Mutations in a minibinder modelled against a DipZ domain

The binder covered a surface formed mostly by β-strands, with an exposed strand edge beside a hydrophobic patch. The target was a DipZ thioredoxin-like C-terminal domain-containing protein from Actinomycetota. All structures and binding changes were computed, and none was measured in the lab.

Target: MPLNGFALDGVWRVADESATARGGSALEAHFQARRVFLVLSSKGNRRRAVRVLLDGRPVSAAEAGADVRDGRLEVAAQRLYRLVSLPEVEDRTLRLELPPDVTGYAFTFG

Starting binder: GDYEVTIKRDKEDPNRGPVIVEDEKTGKTAKLTQRLYIKEGEPPYMVFRDENGNEILRVSSTEDIADILMRLVEVAKKLMQ

The two are predicted to dock like this:
């Protein structure tokens, strides 16, 4: 289903249909879905931690997708990361706080 | 790419704020403002305006983030110095 809206914060390098975090970077997305995925990569495949928040609070274990632990996602290889998994479709606001050199591509909702 | 986009959300109204697009090769910049419109029962959208308040880009909440940033860069290039 389509994304209901989003906001960007911070500094981003834009290239090749991708956006790379460069400082103070965050993505917010309003969604109506059970599951949220995002294709992410990290420069040099080094592990970098992205904070995952729902409605302003770190995502709980009950809300977290399989790739998220303790409200954090370790990004290394370029792939689809599983950010959120809810027991039913809900209207929520996702916020991702990205360290430098993490690249975002596209959200997928299910 | 050769472009850097800086977006700062206003602390009093986080749905709006200044946007700076910089061509990293030349150092030329464009200054814009963004505003996210959220209405109950409607898909949100974002509007970018030049320094005179003229709308230069409007994007749907369904668009890919990278696509939105590239479209912003394309319109900002026409505003650069």
């Amino acid at each position: 289903m389509p994304l209901n809206g989003f906001a960007l914060d911070g500094v981003w390098r834009v290239a090749d249909e991708s956006a790379t975090a460069r400082g103070g970077s965050a993505l917010e997305a309003h969604f109506q879905a059970r599951r949220v995925f995002l294709v992410l990569s990290s420069k040099g495949n080094r592990r970098r931690a992205v904070r995952v928040l729902l409605d302003g609070r770190p995502v709980s274990a009950a809300e977290a997708g399989a790739d998220v632990r303790d409200g954090r996602l370790e990004v290394a290889a370029q792939r689809l990361y599983r950010l959120v998994s809810l027991p039913e479709v809900e209207d929520r606001t996702l916020r991702l706080e990205l360290p430098p050199d993490v690249t975002g591509y596209a959200f997928t909702f299910g | 790419g050769d472009y850097e986009v800086t977006i700062k959300r206003d602390k009093e109204d986080p749905n709006r704020g200044p946007v700076i697009v910089e061509d990293e090769k030349t150092g030329k910049t464009a200054k814009l403002t963004q505003r996210l419109y959220i209405k109950e029962g409607e898909p949100p959208y974002m509007v970018f305006r030049d320094e005179n308040g003229n709308e230069i880009l409007r994007v749907s909440s369904t668009e890919d983030i990278a696509d939105i940033l590239m479209r912003l860069v394309e319109v900002a290039k026409k505003l650069m110095q």

Below, mutations refer to the binder, and three-letter residues to the target unless marked otherwise. The binder's first strand paired with Gly10, Trp12 and Val14, while its helix covered Phe6, Leu8, Leu27 and Phe107. Each variant was made from, and compared with, the best design so far, called the template.

The first variant combined E4D, I7E, S61T and A66E, at positions touching Val11, Leu8 to Gly10, Asn4 and Gly5, and Glu17 and Ser18, respectively. Predicted affinity was lower. The binder moved to another pose, where only position 66 of the four held steady contacts, with Phe107 and Phe109. Placing a charge against Leu8 may have contributed.

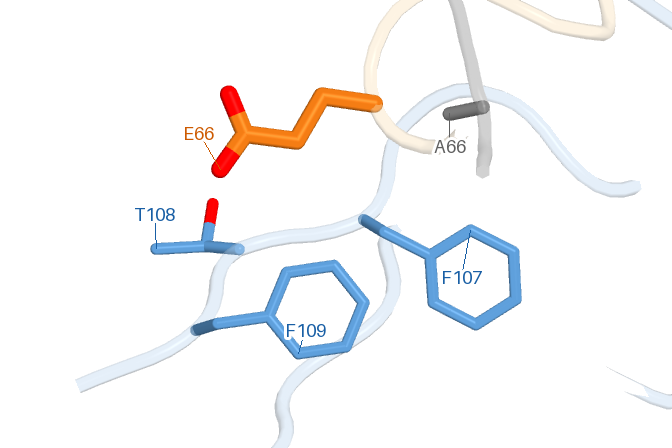
A66E near target Phe107 and Phe109, with the old binder laid onto the new pose (old side chain gray, new orange, target blue). Only one of the repeated predictions is pictured each time, with dashes for its possible hydrogen bonds; only those that persist from model to model count as bonds in the text.

Y3E and E4Y changed strand residues contacting Val14 and Val11, while D64F and L69V changed residues against Ala106 and against Leu8, Trp12 and Val14. This variant was a far poorer predicted binder. The pose shifted, and position 69 lost Trp12, suggesting that valine was too short for the patch.

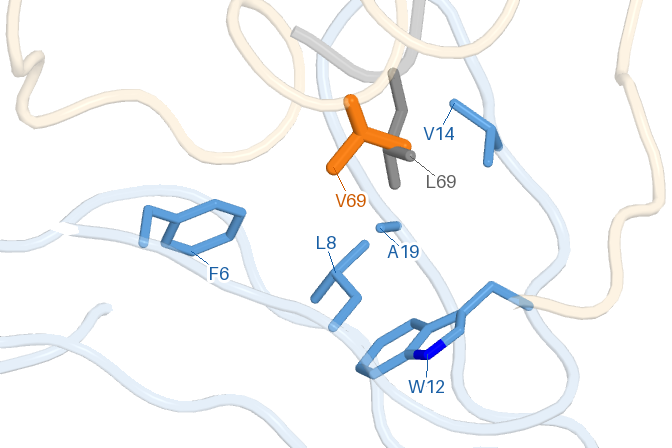
L69V with target Phe6, Leu8, Trp12, Val14 and Ala19.

Y3N replaced the tyrosine whose backbone bonded to Val14, and E24I removed the glutamate paired with Arg13 and Arg22. By the model, binding became much less likely. No reliable pose emerged, although lost salt bridges and asparagine's poor fit to strands were both plausible causes.

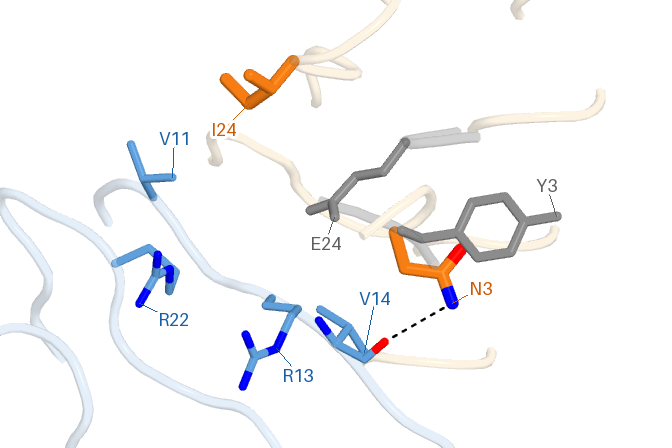
Y3N and E24I with target Val11, Arg13, Val14 and Arg22.

I7W enlarged the side chain on Leu8 and Asp9, and P44G removed a proline resting on Asn4 and Gly5. Predicted affinity rose, and the variant became the template. The tryptophan kept the isoleucine's contacts, while the glycine formed a backbone hydrogen bond with Asn4, perhaps helped by its flexibility and the amide hydrogen that proline lacks.

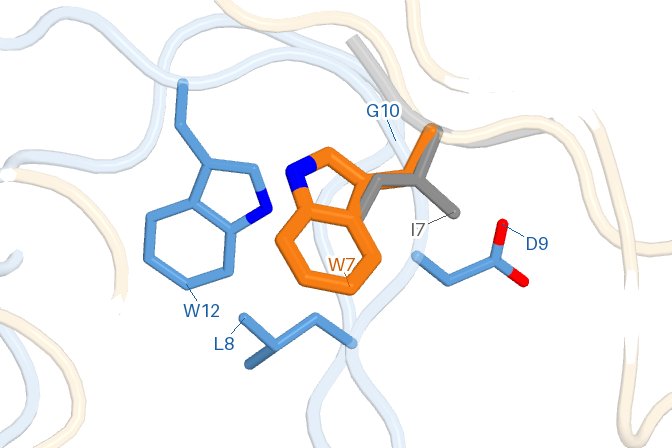
I7W with target Leu8, Asp9, Gly10 and Trp12.

E4L removed a glutamate now paired with Arg22, and I65A shortened an isoleucine contacting Phe6, Leu8, Leu27, Gly104 and Tyr105. The pair scored below the template in the model. The leucine lay against Arg13 and the alanine reached only Phe6 and Phe107, so lost charge pairing and thinner packing probably both mattered.

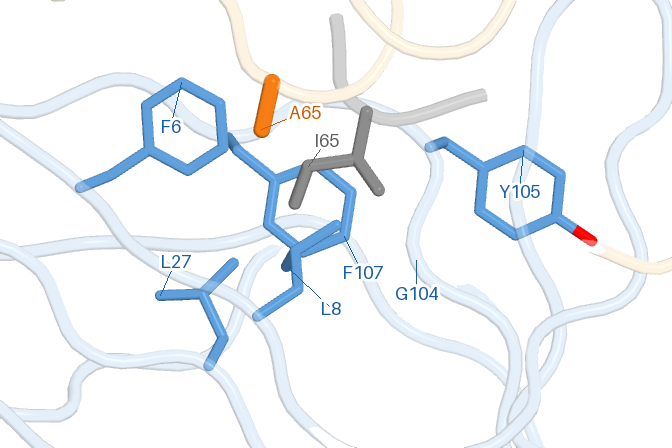
I65A with target Phe6, Leu8, Leu27, Gly104, Tyr105 and Phe107.

S61L and D64L replaced polar loop residues, one against Gly5 and Phe6, the other grazing Tyr105 and Ala106. The result was expected to be a weaker binder. Both leucines contacted Asn4 in a different pose, with position 64 also reaching Phe31 and Phe109. The original arrangement may not have suited such greasy bulk.

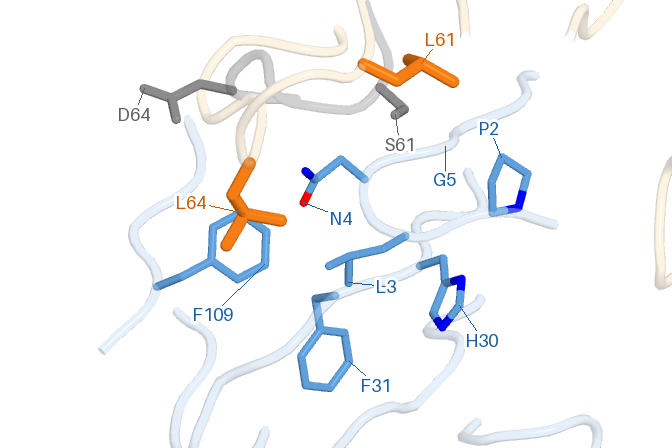
S61L and D64L near target Asn4, Gly5, Phe31 and Phe109, with the old binder laid onto the new pose.

T6W and E63L altered residues at the fringe of the interface, near Gly10 and Val11 and near Phe6. Predicted affinity fell. Neither new side chain gained packing, and two salt bridges to Arg22 disappeared elsewhere, for reasons the contacts did not reveal.

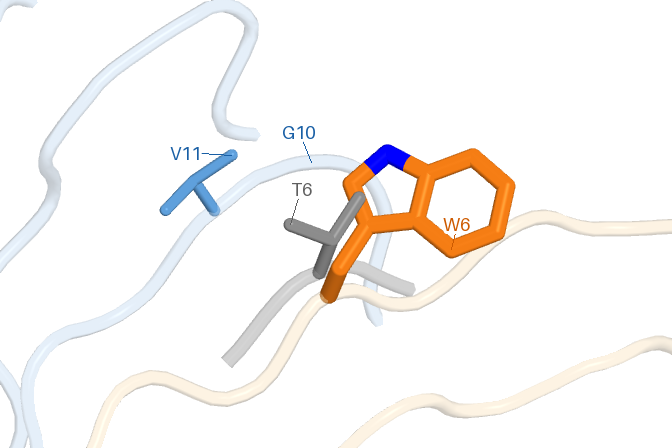
T6W with target Gly10 and Val11.

V5I and W7L changed strand residues bonded to Trp12 and Gly10, I65S changed the isoleucine in the hydrophobic patch, and A66D its neighbour, which grazed Ala19 and Gly104. This variant was predicted to bind much more weakly. The pose shifted and both strand positions lost steady contact. Polar side chains probably suited the patch poorly.

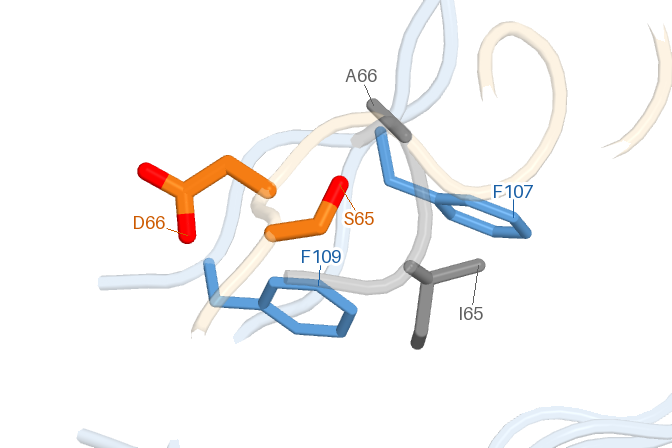
I65S and A66D near target Phe107 and Phe109, with the old binder laid onto the new pose.

L36F enlarged a leucine on Phe6, and G41L replaced a loop glycine lightly touching Met1 and Asn4. The variant scored far below the template in the model and could not be placed with confidence. The loop may have needed a backbone shape that glycine adopts most easily.

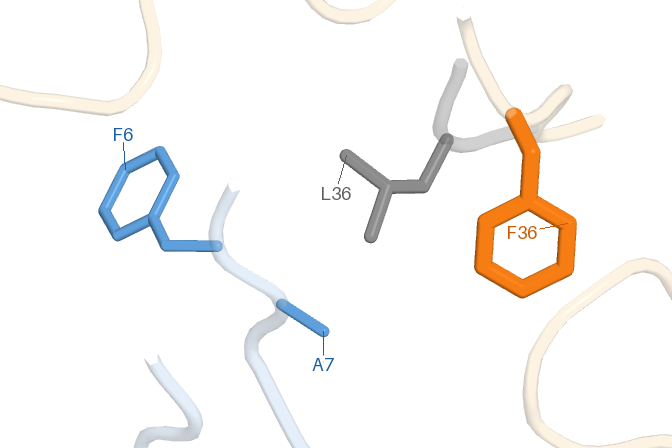
L36F near target Phe6 and Ala7, with the variant laid onto the earlier design's pose.

L36I and I68M changed two residues that both lay against Phe6. This was a better predicted binder and replaced the template. The isoleucine contacted Ala7, the methionine reached Leu8 as well as Phe6, and binder Lys39 gained a hydrogen bond to Asn4. Broader coverage of the patch may have explained the gain.

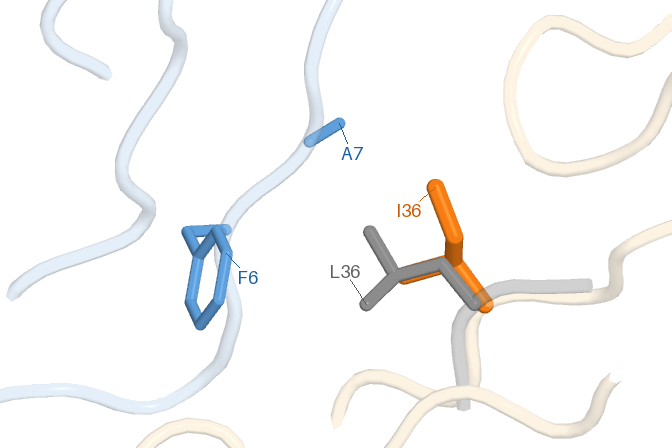
L36I with target Phe6 and Ala7.

W7I, I36F, G44P and M70Q were combined at positions contacting Leu8 to Gly10 and Trp12, Ala7, Asn4, and Glu17, respectively. Predicted affinity was about unchanged, and the template was retained. The proline lost the bond to Asn4, but the phenylalanine touched Pro2, Phe6 and Ala7, and the glutamine bonded to the backbone of Ala15 and Ser18. Gains and losses may have cancelled, and phenylalanine at 36 was evidently tolerable here.

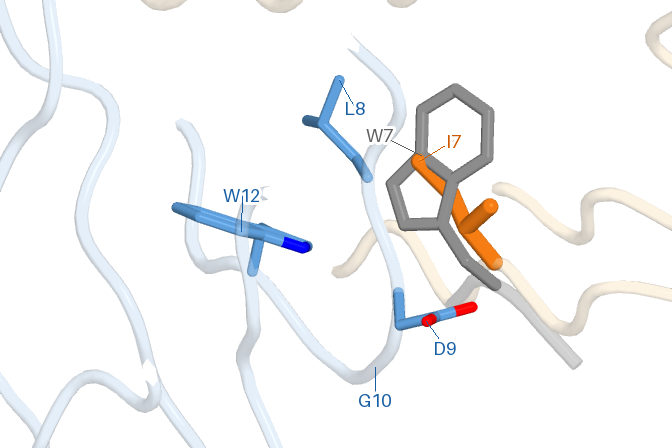
W7I with target Leu8, Asp9, Gly10 and Trp12.

V5T and T6V changed strand residues contacting Trp12 and grazing Gly10 and Val11, E42A changed one bonded to Asn4, and I65T put a hydroxyl into the hydrophobic patch. Binding was far less likely, by the model. In a new pose, only position 65 of the four held contact, with Asn4. Greater polarity at 5 and 65 may have been responsible.

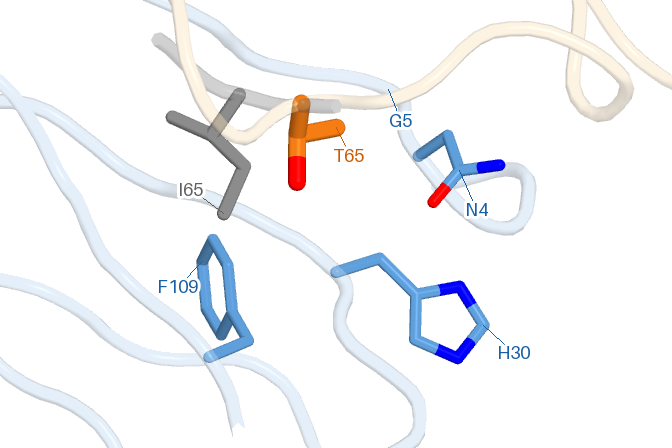
I65T near target Asn4, Gly5, His30 and Phe109, with the old binder laid onto the new pose.

V5S, I38Q, M46F and M70K replaced hydrophobic residues contacting Trp12, Asn4 and His30, Phe6, and Glu17, respectively. Predicted affinity dropped sharply. The binder sat differently, with the glutamine at Met1 and Leu3 and the phenylalanine on Gly5 to Ala7. Positions 5 and 70 lost contact, possibly because serine weakened the pairing strand.

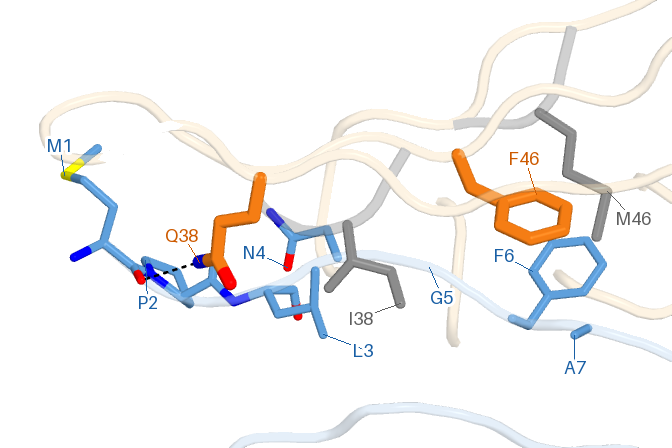
M46F and I38Q with target Met1 through Ala7.

W7I and M68I restored starting residues at sites contacting Leu8 and Trp12 and contacting Phe6 and Leu8, while D64S changed an aspartate on Tyr105 and L69F a leucine on Leu8 and Ala19. The variant was expected to be a stronger binder and became the template. The phenylalanine spanned Leu8, Trp12, Val14 and Ala19, whereas the other three positions made fewer contacts. Its ring probably filled the patch better, though it was not tested alone.

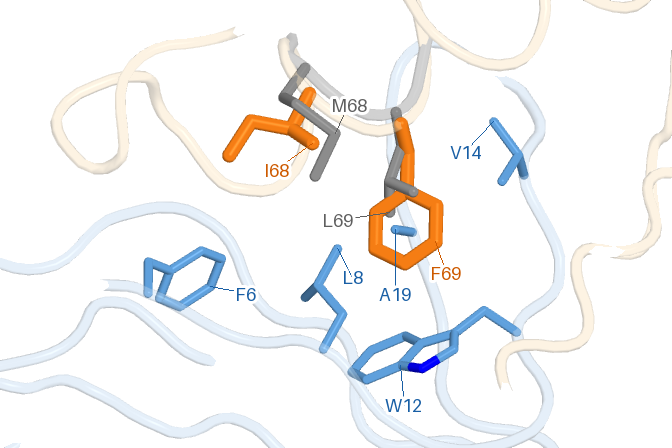
L69F and M68I with target Phe6, Leu8, Trp12, Val14 and Ala19.

G41A added a methyl group to the glycine near Asn4 and Gln32, and T62I replaced a threonine on Met1. Predicted affinity was much lower, with no dependable pose. As with G41L, losing glycine may have strained the loop, but both variants carried a second mutation.

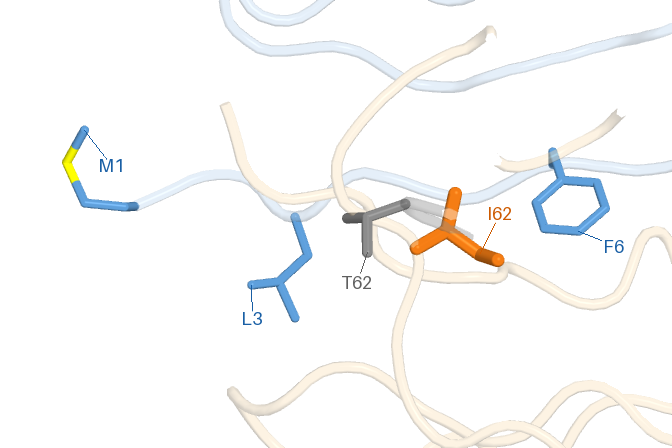
T62I with target Met1, Leu3 and Phe6.

Y3E changed the strand tyrosine bonded to Val14, and I65V trimmed the isoleucine contacting Phe6, Leu27, Gly104, Tyr105 and Phe107. The model scored this pair far below the template. The bond to Val14 survived, but the valine kept only Phe6 and Phe107 and lost a backbone bond to Tyr105. Isoleucine's extra reach appeared important, although Y3E might also have been costly.

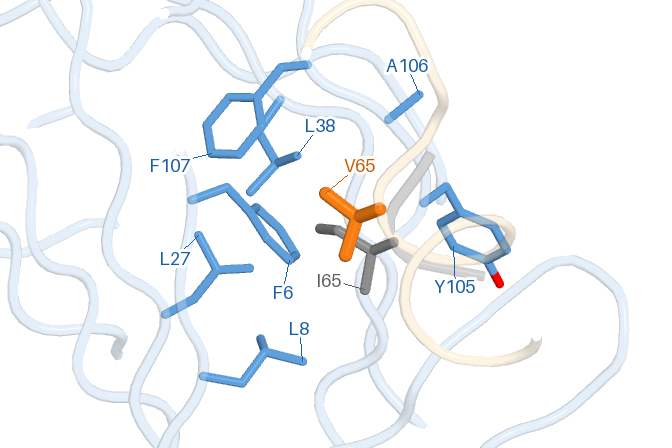
I65V with target Phe6, Leu8, Leu27, Leu38 and Tyr105 through Phe107.

K39L replaced a lysine whose backbone bonded to Asn4, and M70Y a methionine on Glu17. Predicted affinity was essentially the same, so the template stood. The leucine kept the backbone bond and the tyrosine only brushed Asp16, suggesting that neither side chain mattered much.

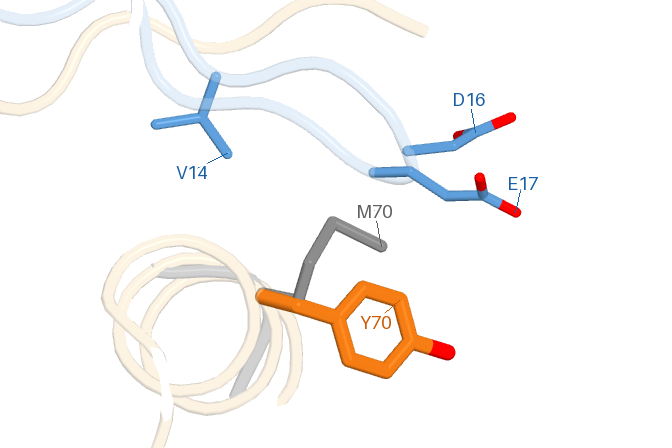
M70Y with target Val14, Asp16 and Glu17.

The best design was therefore the variant that introduced L69F. It differed from the start by L36I, P44G, D64S and L69F, and was a far better predicted binder, with a confidently modelled interface.

Final binder: GDYEVTIKRDKEDPNRGPVIVEDEKTGKTAKLTQRIYIKEGEPGYMVFRDENGNEILRVSSTESIADIFMRLVEVAKKLMQ

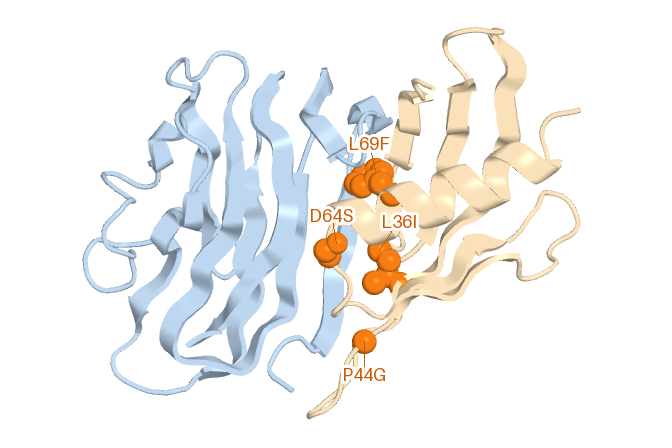
The final complex, with the target pale blue, the binder pale orange and side chains that differ from the start as orange spheres.

Overall, the predictions favored a binder strand paired through positions 3, 5 and 7 with Val14, Trp12 and Gly10, carrying tyrosine, valine, and isoleucine or tryptophan, respectively. They favored large hydrophobic side chains on the helix: isoleucine at 65 against Phe6, Leu27 and Phe107, isoleucine or methionine at 68, and phenylalanine at 69 over Leu8, Trp12 and Val14. The preferred design also had glutamates at 4 and 24 facing Arg22, isoleucine at 36 on Ala7, and a loop with glycines at 41 and 44 that bonded to Asn4.

The predictions disfavored variants with smaller or polar residues at 65, acids at 66, large hydrophobic residues at 61 or 64, or any tested replacement at 3, 4, 5 or 41. Because mutations always came in groups, these preferences for individual positions remained inferences.